Side-chain replacements in a nanobody against a MurR/RpiR family regulator

The surface this nanobody covers is a mostly helical patch near the N-terminus of a MurR/RpiR family transcriptional regulator from Mesorhizobium, where charged and nonpolar side chains lie close together. Nothing here was tested at the bench: all structures and effects on binding are computed predictions.

Target sequence: MNKPRTLDEIKVAIAKRELVLPKAMEQVARKILEKPEIAAFDSTSVVACRCHVGTSTVSRLARHLGFANYRELRRVFQDHLRTQSLKTSDMRMPAF

Starting binder sequence: EVQLVESGGGLVQAGGSLRLSCVASGINARIREGAWYRQPPGNERDWVATILPSITVYADSVKGRFTVSRDNAKNTLYLQMNSLEPEDTATYYCWDLTRFIWGQGTLVTVSS

Predicted complex (target, then binder):
Amino acid sequence: MNKPRTLDEIKVAIAKRELVLPKAMEQVARKILEKPEIAAFDSTSVVACRCHVGTSTVSRLARHLGFANYRELRRVFQDHLRTQSLKTSDMRMPAF
Amino acid sequence: EVQLVESGGGLVQAGGSLRLSCVASGINARIREGAWYRQPPGNERDWVATILPSITVYADSVKGRFTVSRDNAKNTLYLQMNSLEPEDTATYYCWDLTRFIWGQGTLVTVSS
Repeated sequence: MNKPRTLDEIKVAIAKRELVLPKAMEQVARKILEKPEIAAFDSTSVVACRCHVGTSTVSRLARHLGFANYRELRRVFQDHLRTQSLKTSDMRMPAF
Repeated sequence: EVQLVESGGGLVQAGGSLRLSCVASGINARIREGAWYRQPPGNERDWVATILPSITVYADSVKGRFTVSRDNAKNTLYLQMNSLEPEDTATYYCWDLTRFIWGQGTLVTVSS
């Protein structure tokens, strides 16, 4: 229904309690919001392992956040990292 | 482990101002993304404002009166509260959006 949210829109929705995360989904969300690289580059099964949840939880989180699938949620994190890299290019520090 | 400590609460007359602080301490204690909430006596916690690097948003009830800001050098979020009303009386909490952790709260009492 709604256009997929940007990462900032997801964060605001969580803070406003417009998006309520069940505990298993919260575990995934905390990890990938803290370290976006996990969502951007790791497979669904690796993410599930890192978060100590089932792989279906990772897929359901994507749909809970309004994305058709995990691949589309992943793009949001990839775009975020790409934008963040451009904003920090004046820092001139190691890429990692 | 990171801990958040709010301060700056107190008793103030209606129409007055206060500035609350939320200081993060611990390993990698940075607050890049955060929120303020308040819990009036005997009521549930209400969202007040959220600050992200790109945008700051406020509850309608505080727009124009409250301002959130951040001092990265001090690992501190601020809540500047102006034109205070008795309805603003509450315990104010800071929340780290990245880590999903809460501070312990600071009490603000606005007398008429």

Residues are numbered sequentially along each chain, not by an antibody scheme. Every replacement is in the binder, and each variant is built on and compared with the current lead, initially the starting design.

Suppose Arg99 to Thr were made in CDR3. Would the nanobody be predicted to bind less well? No, it is predicted to bind better, and this variant becomes the current lead. Both arginine and threonine only graze the target's Arg30. Removing a positive charge beside another may help, though the contacts themselves show no clear cause.

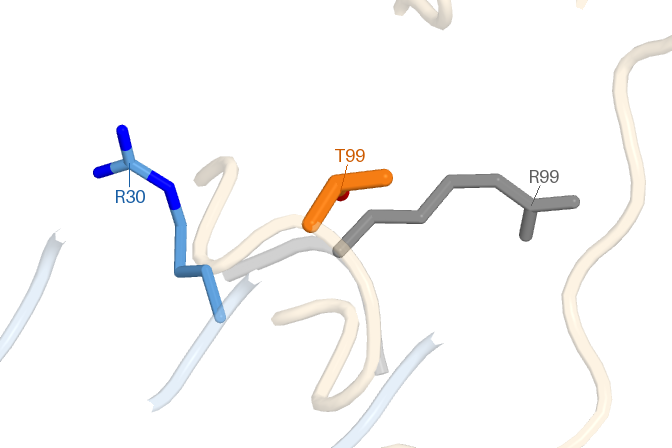
Arg99 to Thr beside the target's Arg30, with the old side chain gray, the new one orange and target residues blue. Each close-up shows one of several predicted models, with close polar atoms joined by dashes; only those that persist from model to model count as bonds in the text.

Do Glu33 to Met and Ala35 to Leu in CDR1, with Phe100 to Leu in CDR3, improve predicted affinity? No, it is far poorer, and the variant is dropped. In the lead, Glu33 forms a salt bridge with the target's Lys11, Ala35 brushes its Ala15, and Phe100 rests against its Ile14, Leu21, Glu26 and Arg30. The variant has no reliable placement on the target. Lost charge pairing, crowding and a smaller nonpolar surface could each contribute.

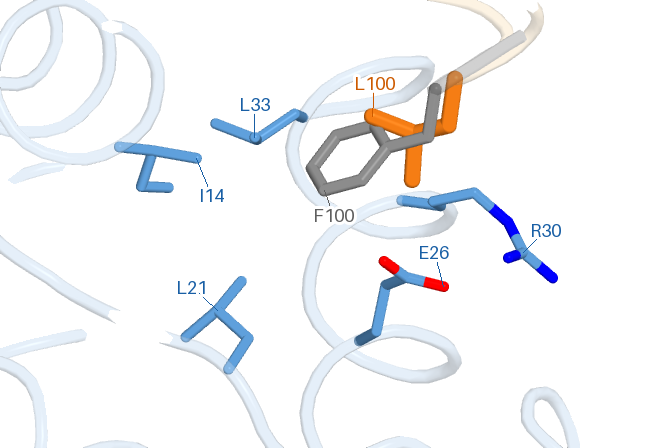
Phe100 to Leu, overlaid on the earlier pose, with the target's Ile14, Leu21, Glu26, Arg30 and Leu33.

If a variant with Leu52 to Asn in CDR2 and Phe100 to His were made, would its modelled grip loosen? Yes, it would, so the lead stays. Leu52 lies against the target's Asp8 and Lys11. The variant binds in a different pose, with Asn52 hydrogen bonding to the target's Ser45 and touching its Cys49, while His100 finds no lasting contact. Making both nonpolar side chains polar probably weakens the original site.

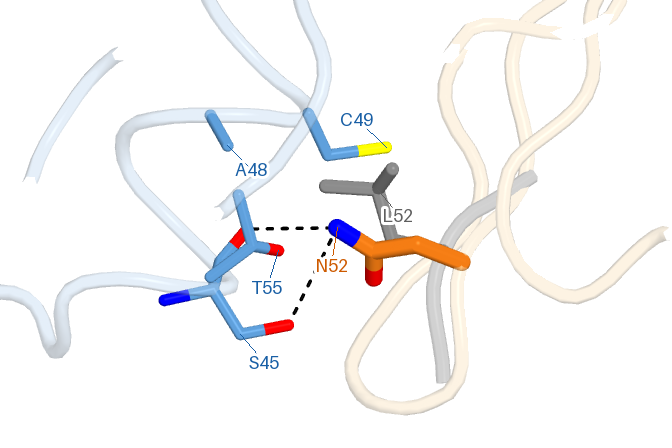
Leu52 to Asn, with the old binder overlaid on the new pose, near the target's Ser45, Ala48, Cys49 and Thr55.

What is the verdict on Asn28 to Gly in CDR1: a help, a hindrance or neither for predicted binding? Neither, really, and it is not kept. Position 28 has no consistent contact with the target in either form, which likely explains why its side chain can go.

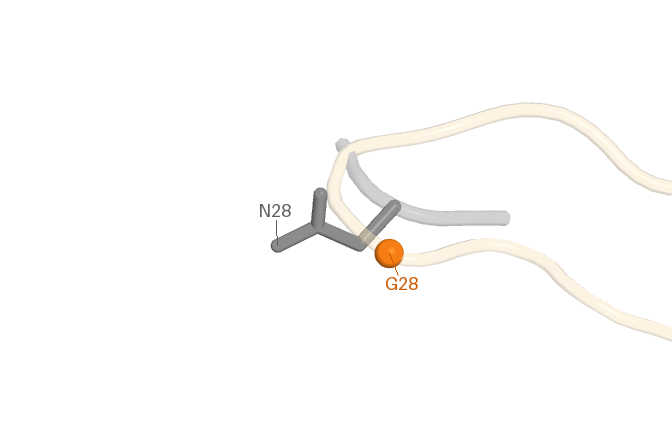
Asn28 to Gly, with no target residue near enough to be drawn.

If we make Pro53 to Ile in CDR2 and Thr98 to Arg in CDR3, do we lose predicted affinity? No, we gain it, and both replacements enter the lead. Position 53 makes no regular target contact before or after. Arg98 lies against the target's Glu34, as threonine did, but now offers an opposite charge. That attraction is a plausible benefit, although no salt bridge appears here and the credit cannot be divided.

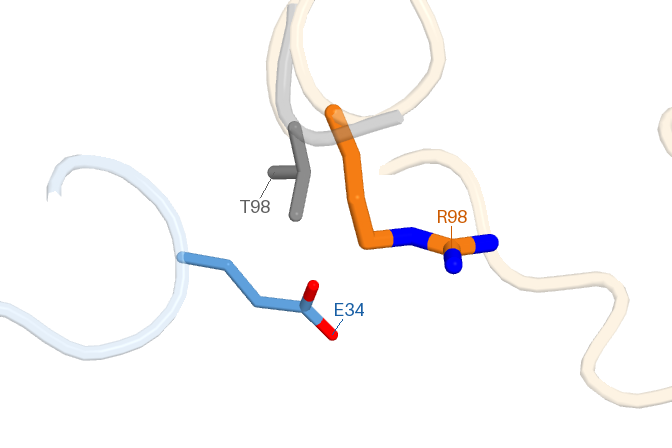
Thr98 to Arg beside the target's Glu34.

Suppose Leu52 to Asn were paired with Val57 to Ile, also in CDR2. Would the model predict a poorer binder? Yes, a far poorer one, which is set aside. Leu52 sits against the target's Asp8 and Lys11, and Val57 lightly touches its Val12, whereas the variant settles into no dependable pose. Asparagine has now featured in two setbacks, suggesting that it stands in poorly for leucine, though it has not been tried alone.

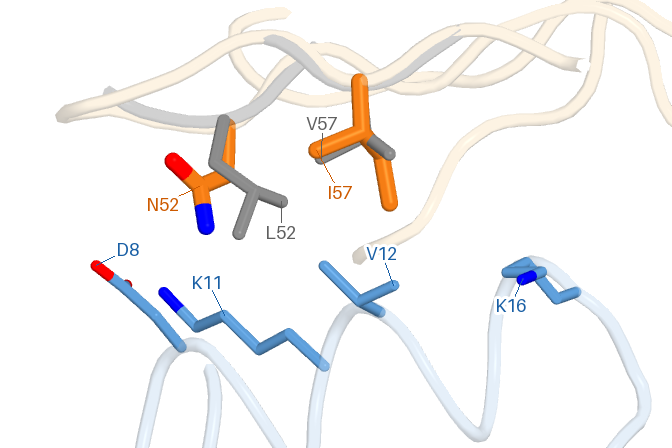
Leu52 to Asn and Val57 to Ile, overlaid on the earlier pose, with the target's Asp8, Lys11, Val12 and Lys16.

Do Ile55 to Tyr in CDR2 and Phe100 to Arg give better predicted affinity than the current lead has? No, much poorer affinity, and neither is kept. Ile55 skims the target's Asp8 and Val12, and Phe100 fills the patch around its Ile14. Neither new side chain holds a contact, the pose shifts, and the binder's Ser54 loses its hydrogen bond to Asp8. Arginine probably suits poorly a partly nonpolar patch bordered by the target's own Arg30, but tyrosine may share the blame.

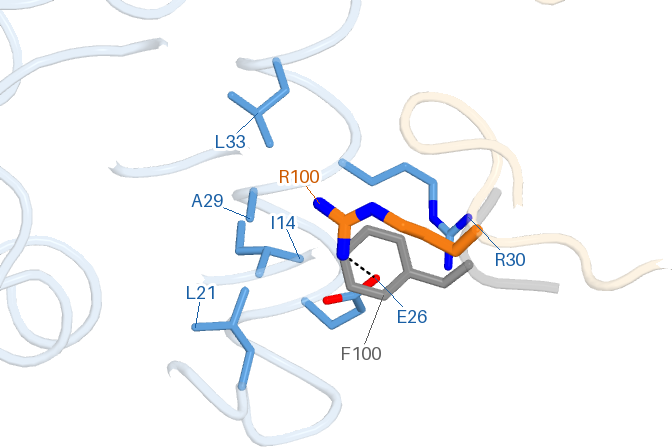
Phe100 to Arg among the target's Ile14, Leu21, Glu26, Ala29, Arg30 and Leu33.

If the Ile55 to Gly variant were made, would it be expected to lose grip? Yes, its predicted grip loosens, and the lead is unchanged. Glycine gives up the light contact with the target's Asp8 and Val12. Elsewhere, the binder's Arg98 gains a salt bridge to the target's Glu34, and its Phe100 reaches the target's Leu33. The contacts therefore do not readily explain the decline.

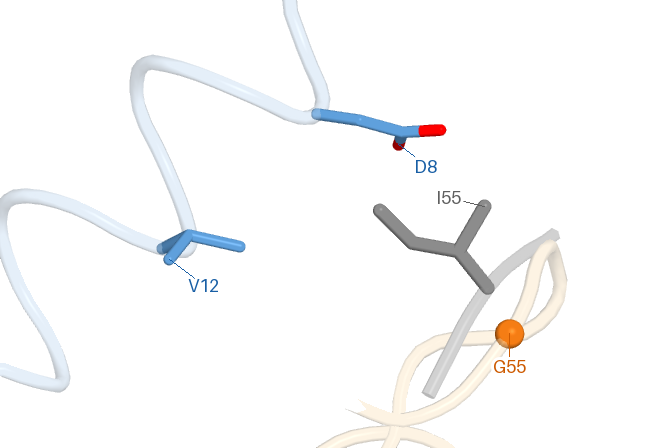
Ile55 to Gly near the target's Asp8 and Val12.

Are Glu33 to Asp and, in CDR2, Thr50 to Gly a help, a hindrance or neither in the model? A severe hindrance, so both are discarded. Glu33 pairs with the target's Lys11 and Thr50 covers its Ala15, but the variant cannot be placed with any certainty. Aspartate keeps the charge with a shorter reach, and glycine leaves no side chain to meet Ala15. Either could be responsible.

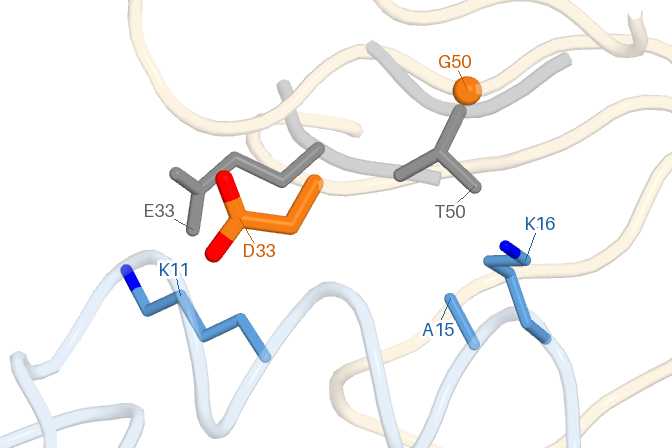
Glu33 to Asp and Thr50 to Gly, overlaid on the earlier pose, with the target's Lys11, Ala15 and Lys16.

If we make Leu97 to Met in CDR3, does predicted affinity fall? No, it stays about level, and the lead keeps leucine. Both side chains rest against the target's Lys11, whose long hydrocarbon stem seems to accept either nonpolar partner.

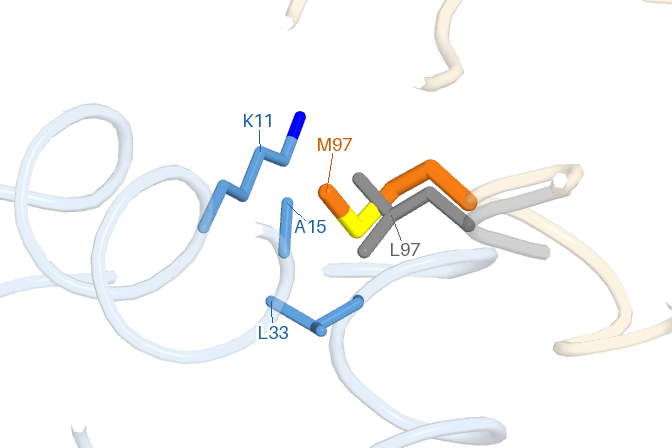
Leu97 to Met with the target's Lys11, Ala15 and Leu33.

Suppose Ile55 to Val were present. Would the binder be predicted to weaken? No, it is about as good as before, and the lead stands. Valine still brushes the target's Asp8 but no longer its Val12, a marginal contact that apparently matters little.

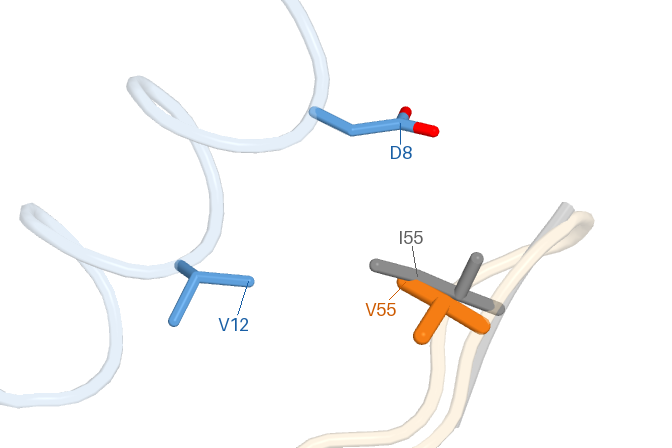
Ile55 to Val near the target's Asp8 and Val12.

Does combining Ile31 to Leu in CDR1 with Ile55 to Gly and Leu97 to Met raise predicted affinity? Yes, it does, and all three are carried forward. Neither Leu31 nor Gly55 holds a target contact, but the pose shifts and Met97 now meets the target's Leu33 as well as its Lys11. The binder's framework residues Tyr37 and Arg45 settle against the target's Leu19, and Val57 presses more firmly on its Val12, while Arg98 leaves its Glu34. Alone, Gly55 hurt and Met97 was neutral, so the gain may come from the replacements acting together or from Leu31, which is untested alone.

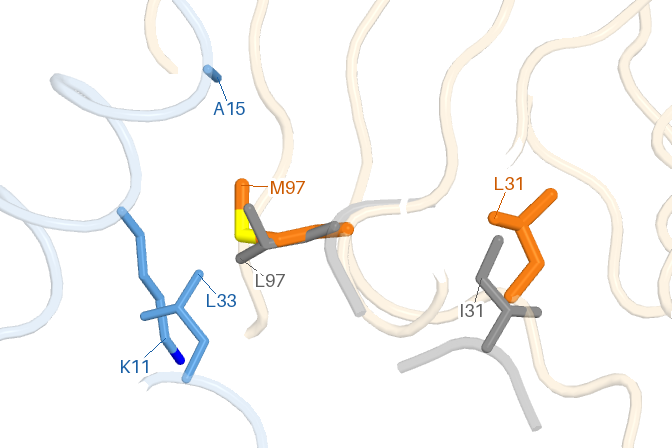
Leu97 to Met and Ile31 to Leu with the target's Lys11, Ala15 and Leu33.

If Leu52 to Tyr and Ser54 to Ile in CDR2 were made along with Thr99 to Gly, would the modelled grip slip? Yes, badly, and the lead is retained. Leu52 lies on the target's Asp8 and Lys11, Ser54 hydrogen bonds to that Asp8, and Thr99 grazes its Arg30. No trustworthy pose emerges for the variant. Isoleucine cannot make serine's hydrogen bond and tyrosine needs more room than leucine, but this variant cannot separate the causes.

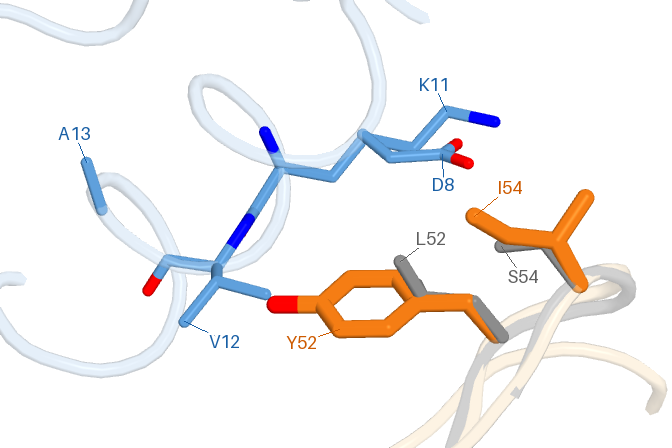
Leu52 to Tyr and Ser54 to Ile, overlaid on the earlier pose, with the target's Asp8, Lys11, Val12 and Ala13.

How would you judge Phe100 to Gln for predicted binding: help, hindrance or neither? A major hindrance, and it is not adopted. In the current lead, the ring touches the target's Ile14, Glu18, Glu26, Ala29, Arg30 and Leu33, whereas glutamine keeps only Glu26. The binder's Arg98 returns to the target's Glu34, but the contacts with its Leu19 and Val12 are lost. This single replacement suggests that the broad nonpolar ring anchors the pose.

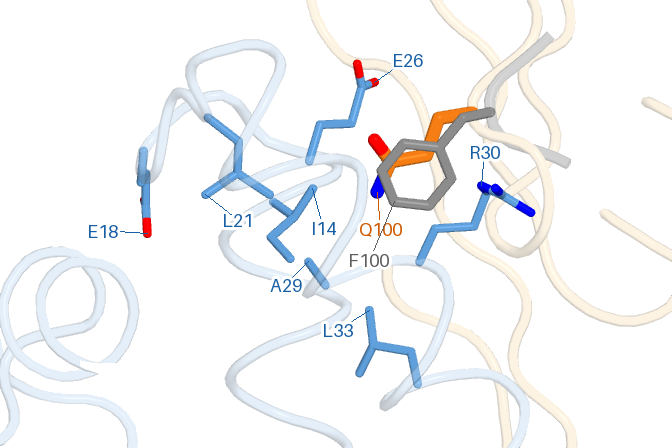
Phe100 to Gln among the target's Ile14, Glu18, Glu26, Ala29, Arg30 and Leu33.

If we make Met97 to Glu, do we lose computed affinity? Yes, it falls sharply, so methionine stays. Glutamate still touches the target's Lys11 but loses its Leu33, and the binder also lets go of the target's Leu19 and of Thr50's contact with Ala15. New contacts from the binder's Trp95 to Ile14 and Arg98 to Glu34, including a salt bridge, do not compensate. Despite the nearby lysine, this spot appears to favor a nonpolar side chain.

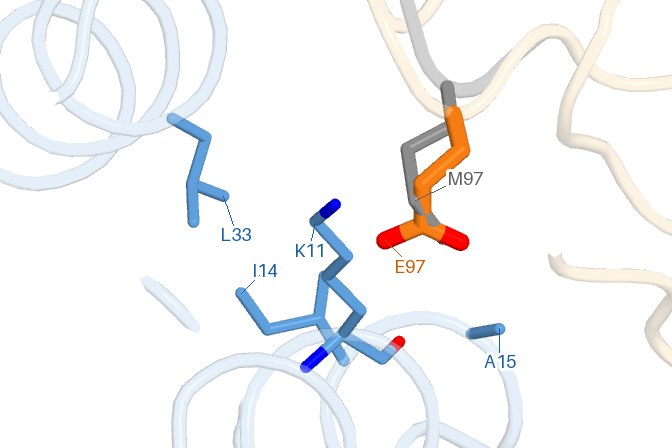
Met97 to Glu with the target's Lys11, Ile14, Ala15 and Leu33.

Suppose Gly55 to Ile and Arg98 to Thr restored two starting residues. Would predicted binding be poorer? Yes, far poorer, and the lead holds. Ile55 again skims the target's Asp8, Thr98 meets its Glu34 where Arg98 only grazed Arg30, and Phe100 regains its Leu21. However, the framework loses the target's Leu19, and the binder's Trp95 loses its Glu18. One or both of Gly55 and Arg98 probably support the shifted pose despite making little contact themselves.

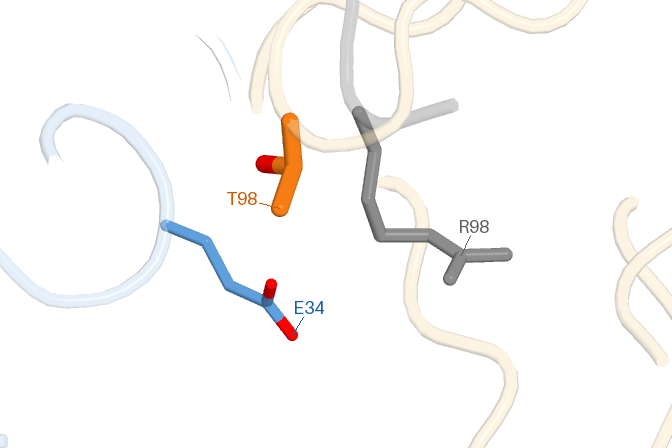
Arg98 to Thr beside the target's Glu34.

Does Leu52 to Tyr by itself improve on the current lead's predicted affinity? No, affinity is far poorer, and leucine is kept. Leucine fits against the target's Asp8 and Lys11, while tyrosine leaves the binder without a credible pose. The larger, polar-tipped ring may not fit there, and it could alone account for the earlier setback that included it.

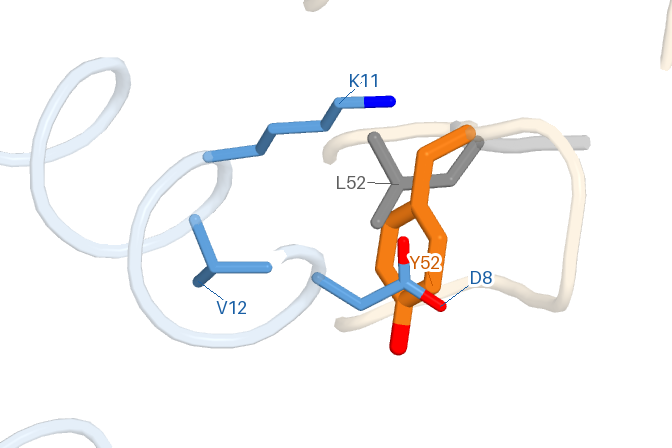
Leu52 to Tyr, overlaid on the earlier pose, with the target's Asp8, Lys11 and Val12.

The best design overall carries Ile31 to Leu, Pro53 to Ile, Ile55 to Gly, Leu97 to Met, Thr98 to Arg and Arg99 to Thr. It is predicted to bind far better than the starting design, with a confidently modelled interface.

Final binder sequence: EVQLVESGGGLVQAGGSLRLSCVASGINARLREGAWYRQPPGNERDWVATILISGTVYADSVKGRFTVSRDNAKNTLYLQMNSLEPEDTATYYCWDMRTFIWGQGTLVTVSS

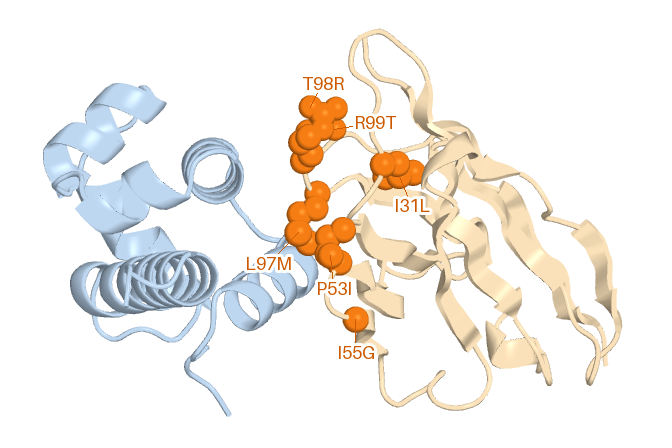
The whole final complex, with the target pale blue, the binder pale orange and side chains that differ from the start as orange spheres.

Against this target, the predictions favor nonpolar packing edged by a few polar contacts. The clearest preferences are phenylalanine at binder position 100, spanning the target's Ile14, Ala29, Leu33 and their charged neighbors; leucine at 52, against its Asp8 and Lys11; and a nonpolar side chain at 97, where methionine reaches Lys11 and Leu33. The binder's Glu33 pairs with Lys11, despite lying near the like-charged Asp8, while Ser54 hydrogen bonds to Asp8 and Thr50 covers Ala15. These three look worth keeping, though none was replaced alone.

The favored pose also brings the binder's Tyr37, Arg45 and Trp102 against the target's Leu19, with Trp47 on its Lys16 and Trp95 on its Ala15 and Glu18. Gly55 and Arg98 are best kept together with the other replacements in that pose, and threonine is preferred to arginine at 99. The predictions argue against polar or smaller side chains at 100, tyrosine and probably asparagine at 52, and glutamate at 97. They also caution against accepting a new salt bridge to the target's Glu34 at the cost of packing elsewhere.